Designing a minibinder against a lipocalin-like protein from Phycisphaerae

The binder covered a surface of strands and adjoining loops, where hydrophobic side chains lay among charged and polar ones. The target was a lipocalin-like domain-containing protein from Phycisphaerae, possibly represented here by a single domain.

Target sequence: MKNTTISLLVPTLVFAILGGCQSGPGSTRHDHAAHADDANAARQLEQVKAMAGTWYLADAEDGDAPTAIYRVVANETAVEERLFPGQAKEMITMYFIDEGRLTLTHFCALGNQPTMGAVDGEPDEINFGFIGITDLASPTSQHMHEHTLEFHDDPDRVDSTWILWNDGAEAERRLFPLERRMVMTD

Starting binder, 65 residues: SREAEADALWERLRAATTDEERDQVMADFQAFLEENGGGDDDDDDAVFLLWLYLAKYNEKKRSRR

Predicted complex (target, then binder):
């Protein structure tokens, strides 16, 4: 028996940024540029999908809790990140493609939801720049504004950085040097 | 440990159902900071995130006065 229809009623989340850029009404020449952008976004999503698994801080000791869990969800269209999984301060980030751009929405312990999009960068990193936010108390209130994933040659090593803004400027950076490890049952 | 104490405060905050309970958690966290140090640049993520929450909480409380 399947009850997938109930599980799929997630998203009346109004992303204030859903007016994302569409490919312009176009000439056939610009179809190559739009297709190349789509291919780049697909490649970036595959990089995030490849993070599926359980991640610890690189210096975590035996018995330490995992720092993040990544799962491929929504029929391979999204990746769920659980930061501090199972803890009261747990935060969720969803990675997905919107209008040909790898996009994230972060559900913050601060009770706001920034949305960010990938910007041009090196193949071994994805930099996410601010697009918009919901539940921000005022325009100068603190929120996570930027995010970076840096991929090492070792596929089990990724550095995750979150950048906090306050008063319209960067106030703090939180680096998570992540190492993927097998989940131990005992 | 500092992180374990901060995580316990996060658990109390999650379980709080009244403003009075939330006020008490924030007062206890402020006492924690006075005894142990810490703030918006703390290496312990639980402490750092609580400090951010305290700042937001204080902002909301001031808007009521």

Every complex described here was modeled, and every binding outcome was a prediction drawn from those models. Each round mutated the current lead and was compared with it. Mutations came in pairs, so neither could claim an outcome alone.

In round 1, Asp40Glu and Leu49Ala were predicted to be damaging. Asp40, in a binder loop, had only grazed the target's Glu172, but Leu49, in helix 3, had rested against the target's Phe84, Lys89 and Met91. The variant could not be placed reliably, perhaps because alanine left that hydrophobic patch unfilled.

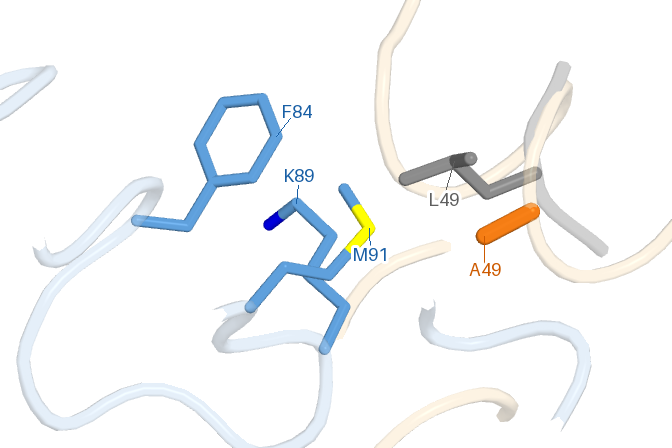
Leu49Ala overlaid on the earlier pose near Phe84, Lys89 and Met91, with the old side chain gray, the new one orange and target residues blue. Only one of the repeated predictions is pictured each time, with dashes for its possible hydrogen bonds; some don't hold up in repeat predictions, and the text doesn't count them.

Round 2 combined Asp7Glu and Asp45Glu, which were also predicted to be damaging. Asp7, in helix 1, had formed a salt bridge with the target's Lys89. Asp45, in helix 3, had formed one with the target's Arg174 while lying against Phe84 and Phe176. No dependable pose emerged, suggesting that reach mattered as well as charge.

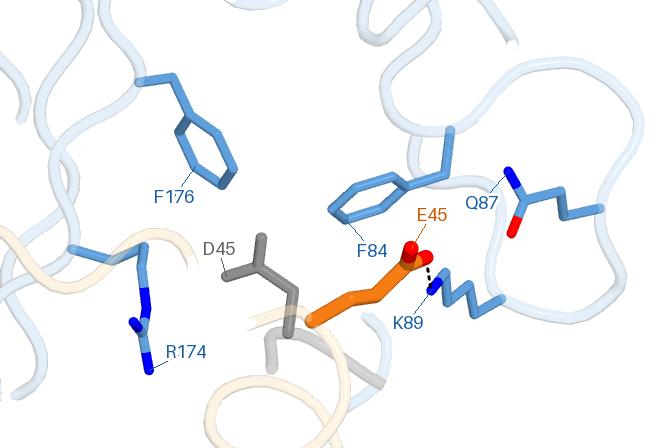
Asp45Glu with the target's Phe84, Arg174 and Phe176.

Asp40Tyr and Asp45Ser, in round 3, had a damaging predicted effect and left the pose uncertain. Serine could not supply the negative charge that had complemented the target's Arg174.

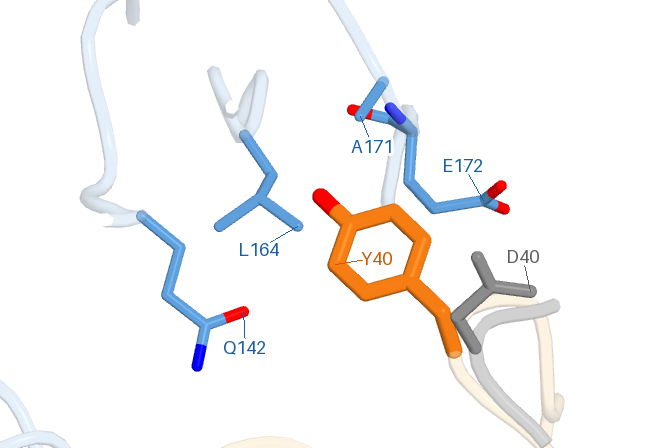
Asp40Tyr overlaid on the earlier pose near the target's Ala171 and Glu172.

For Asp41Thr and Glu59Asn in round 4, the prediction was again damaging. The binder's loop residue Asp41 had brushed the target's Glu172 and Arg174, and Glu59, in helix 3, had hydrogen-bonded to the target's Ser141. These modest contacts did not readily explain why the binder no longer settled into place.

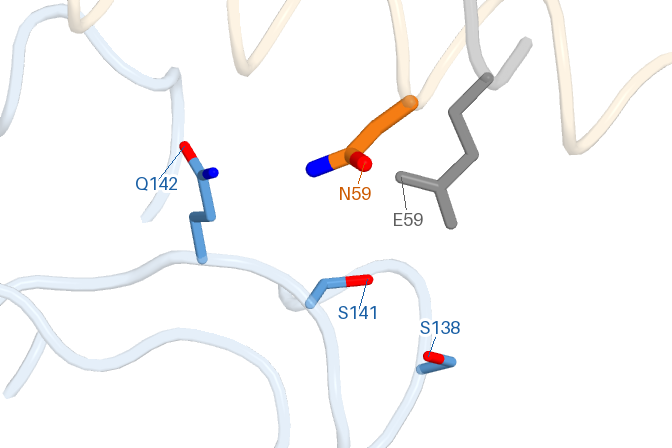
Glu59Asn with the target's Ser138, Ser141 and Gln142.

Round 5 introduced Asp7Asn and Phe48Trp, a pair predicted to be advantageous. Asn7 replaced the salt bridge to the target's Lys89 with a hydrogen bond. In helix 3, Trp48 kept phenylalanine's contacts with the target's Glu172 and Arg174 and also reached Met144, so the broader ring may have covered this surface better. The binder's Trp10 gained the target's Ala109, while its Leu52 lost Leu110. Both mutations entered the current lead.

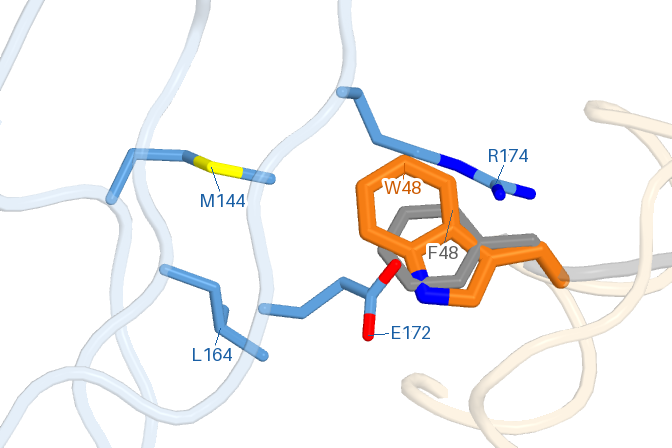
Phe48Trp with the target's Met144, Glu172 and Arg174.

In round 6, Glu11Asp and Ala46Lys were predicted to be severely damaging. Glu11, in helix 1, had touched the target's Ala88, and Ala46, in helix 3, had sat against the target's Lys89. No reliable pose remained. A lysine at 46 could have crowded Lys89 as well as repelled it.

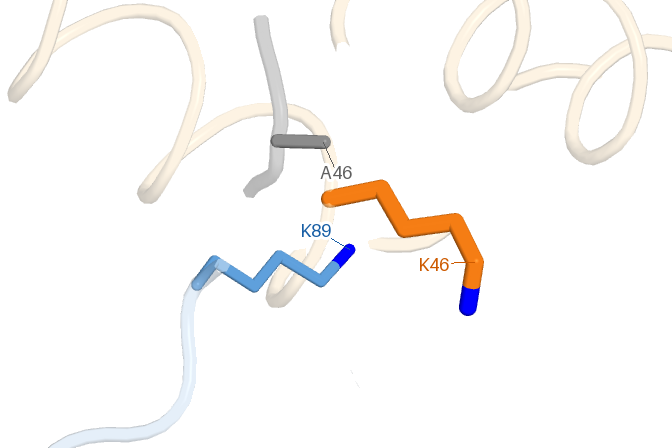
Ala46Lys beside the target's Lys89.

Asp40Gly and Ala55Arg followed in round 7 and were predicted to be strongly advantageous. Gly40 made no lasting target contact, but removed an acid from beside the target's acidic Glu172. In helix 3, Ala55 had scarcely reached the target's Gln142, whereas Arg55 lay along it, hydrogen-bonded to it and formed a salt bridge with Glu172. Arginine's length and polar tip plausibly suited this spot. The binder's Leu49 gained the target's Ala109, although Trp48 lost Glu172 and Leu52 lost its packing against Gln142. Both mutations were carried forward.

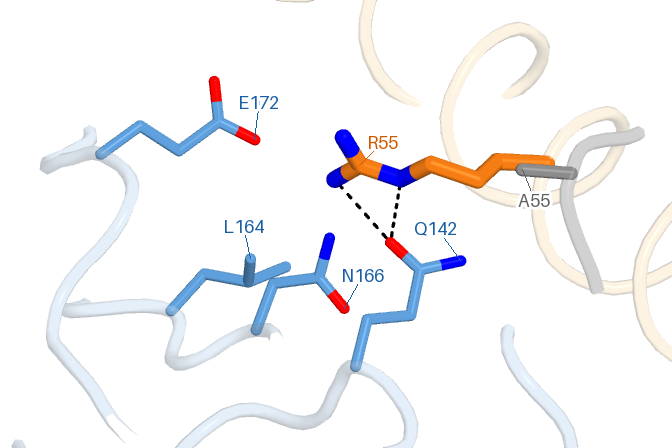
Ala55Arg with the target's Gln142, Asn166 and Glu172.

Round 8 tested Asp41Arg and Arg55Tyr, with a severely damaging predicted result. Arg41 leaned on the target's Glu172 and made hydrogen bonds involving the backbone with Ala171 and Arg174. Tyr55 stayed against the target's Gln142 and hydrogen-bonded to Asn166, but lacked arginine's bonds to Gln142 and Glu172. The new contacts apparently did not compensate.

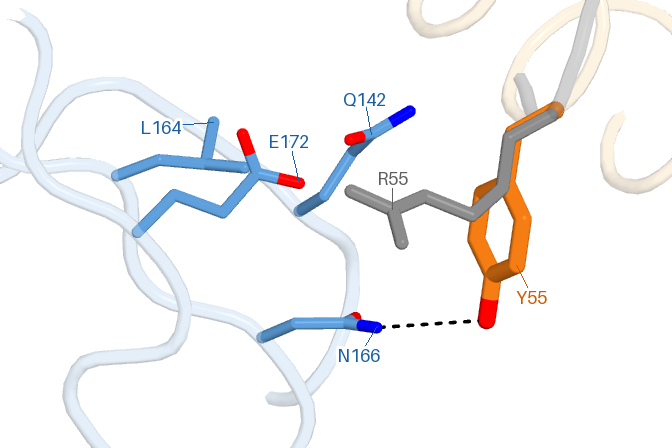
Arg55Tyr with the target's Gln142, Asn166 and Glu172.

Gly40Tyr and Asp45Met, in round 9, were likewise predicted to be highly damaging. Tyr40 only skimmed the target's Glu172 and Arg174. Met45 nestled against the target's Phe84, Arg174 and Phe176, but could not form a salt bridge. The binder also lost its contacts with the target's Ala109 and its bridge to Glu172.

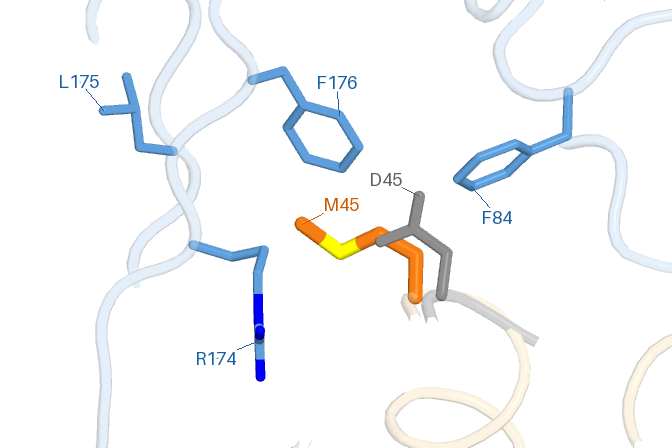
Asp45Met with the target's Phe84, Arg174 and Phe176.

In round 10, the prediction for Asp42Tyr and Leu52Glu was severely damaging, and the pose became uncertain. Asp42, in the binder's loop, had been marginal to the target's Arg174. Leu52, in helix 3, had rested on the target's Leu164 and made a backbone hydrogen bond with Gln142. Glutamate probably put a charge where a hydrophobic group fitted better.

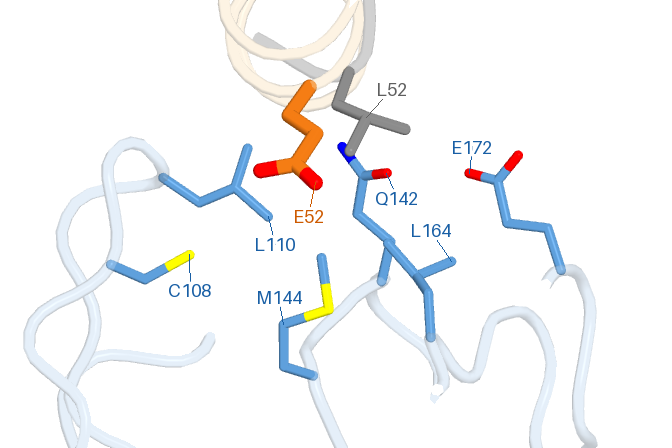
Leu52Glu overlaid on the earlier pose near the target's Gln142, Met144 and Leu164.

Round 11 paired Ala46Thr with Leu52Glu, and this too was predicted to be very damaging. Again no pose could be trusted. The repetition strengthened the suspicion against glutamate near the target's Leu164, although branched threonine may also have crowded Lys89.

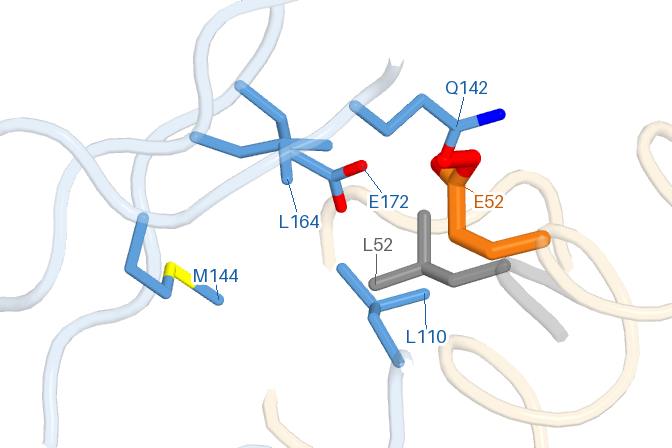
Leu52Glu with the target's Leu110, Gln142 and Leu164.

Asn7Val and Asp45Gly were predicted to be severely damaging in round 12, with no settled pose. Valine's side chain could not hydrogen-bond to the target's Lys89. Glycine offered nothing to the target's Phe84 or Arg174, and its flexibility may have loosened the binder's helix 3.

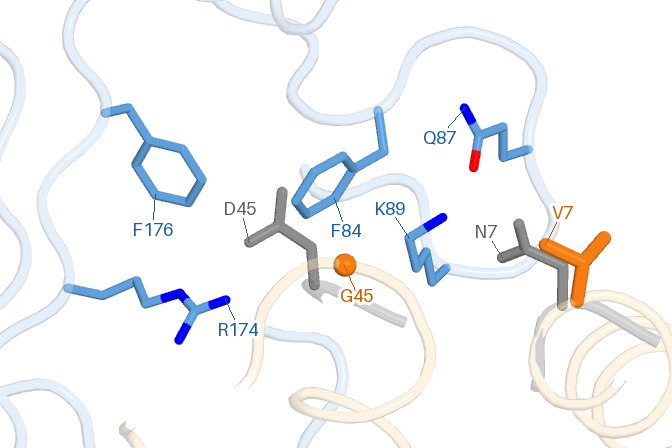
Asp45Gly and Asn7Val overlaid on the earlier pose near the target's Phe84, Lys89 and Arg174.

Round 13 brought Trp10Leu and Asp41Gln, whose predicted effect was also highly damaging. Trp10, in helix 1, had spanned the target's Lys89 and Ala109, while Asp41 had been peripheral. Leucine's smaller surface might explain why the complex could not be modeled with confidence.

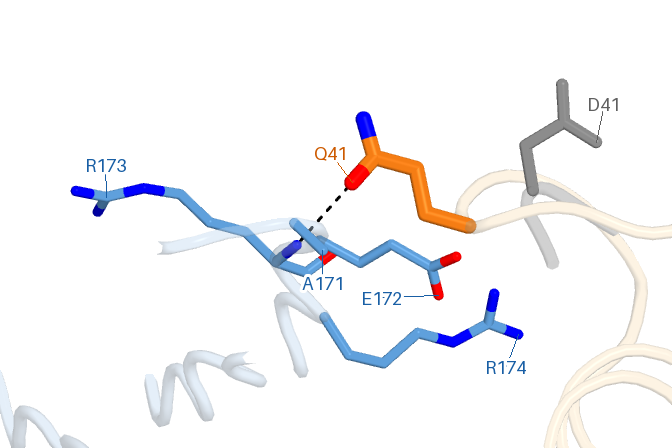
Asp41Gln with the target's Glu172, Arg173 and Arg174.

In round 14, Trp51Lys and Lys60Asp, both in helix 3, were predicted to be advantageous. Neither original residue had held a persistent target contact; Lys51 made none, and Asp60 merely approached the target's Ala137. The benefit was perhaps indirect. The binder's Asp45 and Trp48 gained the target's Phe176, and Trp48 hydrogen-bonded to Glu172. Meanwhile, Trp10 lost Ala109, Arg55 lost its salt bridge and Glu59 lost its bond to Ser141, so none of these seemed essential. This variant became the current lead.

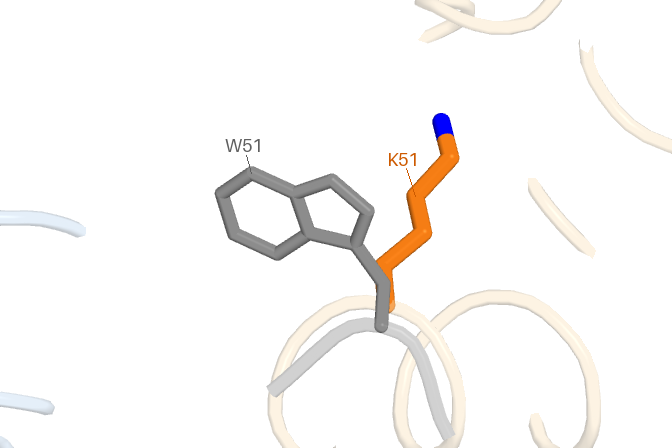
Trp51Lys, with no target residue close enough to be drawn.

Round 15 combined Ala46Asp with the reversion Trp48Phe and was predicted to be severely damaging. Asp46 gained a salt bridge to the target's Lys89, but the binder's Asn7 lost its hydrogen bond to that lysine. Phe48 touched the target's Glu172 and Arg174 while giving up Met144, Phe176 and the hydrogen bond to Glu172, consistent with a preference for the larger ring.

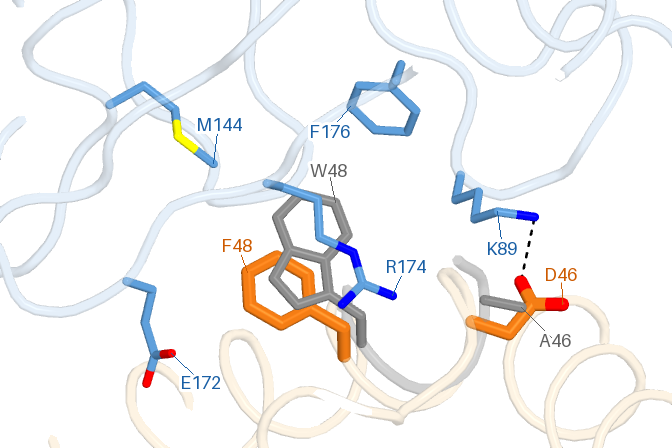
Trp48Phe and Ala46Asp with the target's Lys89, Met144, Glu172 and Phe176.

For Trp10Phe and Asp45Ile in round 16, the predicted effect was very damaging. Phe10 retained contact with the target's Lys89. Ile45 met the target's Leu57, Phe84, Arg174 and Phe176, but this wider hydrophobic contact came without the salt bridge to Arg174. The binder's Trp48 also lost Phe176, and its Leu49 lost Ala109.

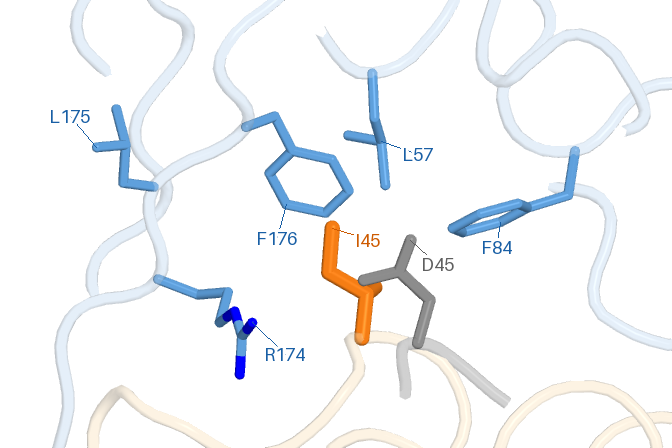
Asp45Ile with the target's Leu57, Phe84, Arg174 and Phe176.

Round 17 joined Asp45Ile to Ala46Asn, and the pair was predicted to be severely damaging. Ile45 made the same exchange as before, and Asn46 added a hydrogen bond to the target's Lys89. In both isoleucine variants, the binder's Arg55 recovered its salt bridge to the target's Glu172, which apparently could not make up for the losses.

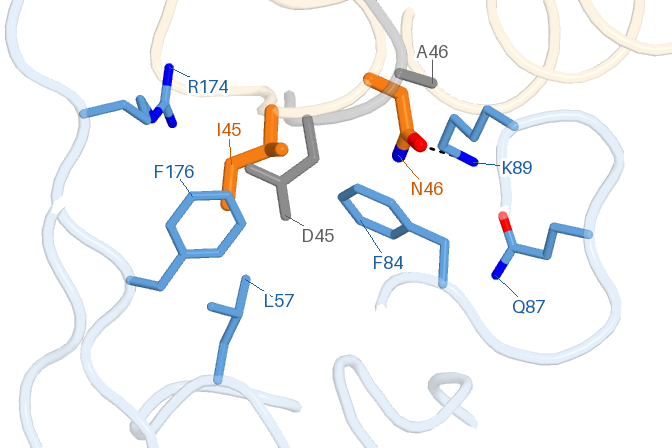
Asp45Ile and Ala46Asn with the target's Phe84, Lys89 and Arg174.

The best design overall was the lead from round 14, carrying Asp7Asn, Asp40Gly, Phe48Trp, Trp51Lys, Ala55Arg and Lys60Asp. It was predicted to bind far better than the starting design, and its interface was modeled with confidence.

Final binder: SREAEANALWERLRAATTDEERDQVMADFQAFLEENGGGGDDDDDAVWLLKLYLRKYNEDKRSRR

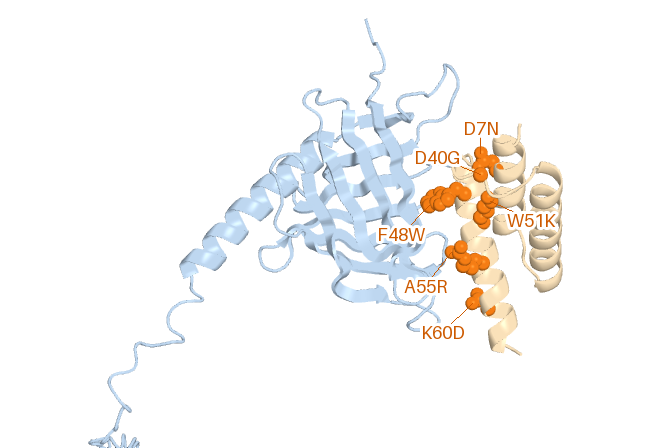
The final complex, with the target pale blue, the binder pale orange and side chains that differ from the start as orange spheres.

The predictions favored a binder whose helix 3 carried most of the interface. They favored aspartate at 45 beside the target's Arg174, small alanine at 46 against Lys89, and tryptophan at 48 across Met144, Arg174 and Phe176. Leucines at 49 and 52 suited the target's Met91 and Leu164, and arginine at 55 suited Gln142. In helix 1, a hydrogen-bonding residue at 7 and tryptophan at 10 supported the contact with the target's Lys89, while the binder's loop fared best with glycine at 40.

With the caution that no mutation was tested alone, the predictions argued against replacing Asp45, even with glutamate or a hydrophobic residue making more contacts. They also disfavored enlarging Ala46, shrinking the side chains at 10, 48 or 49, and placing an acid at 52.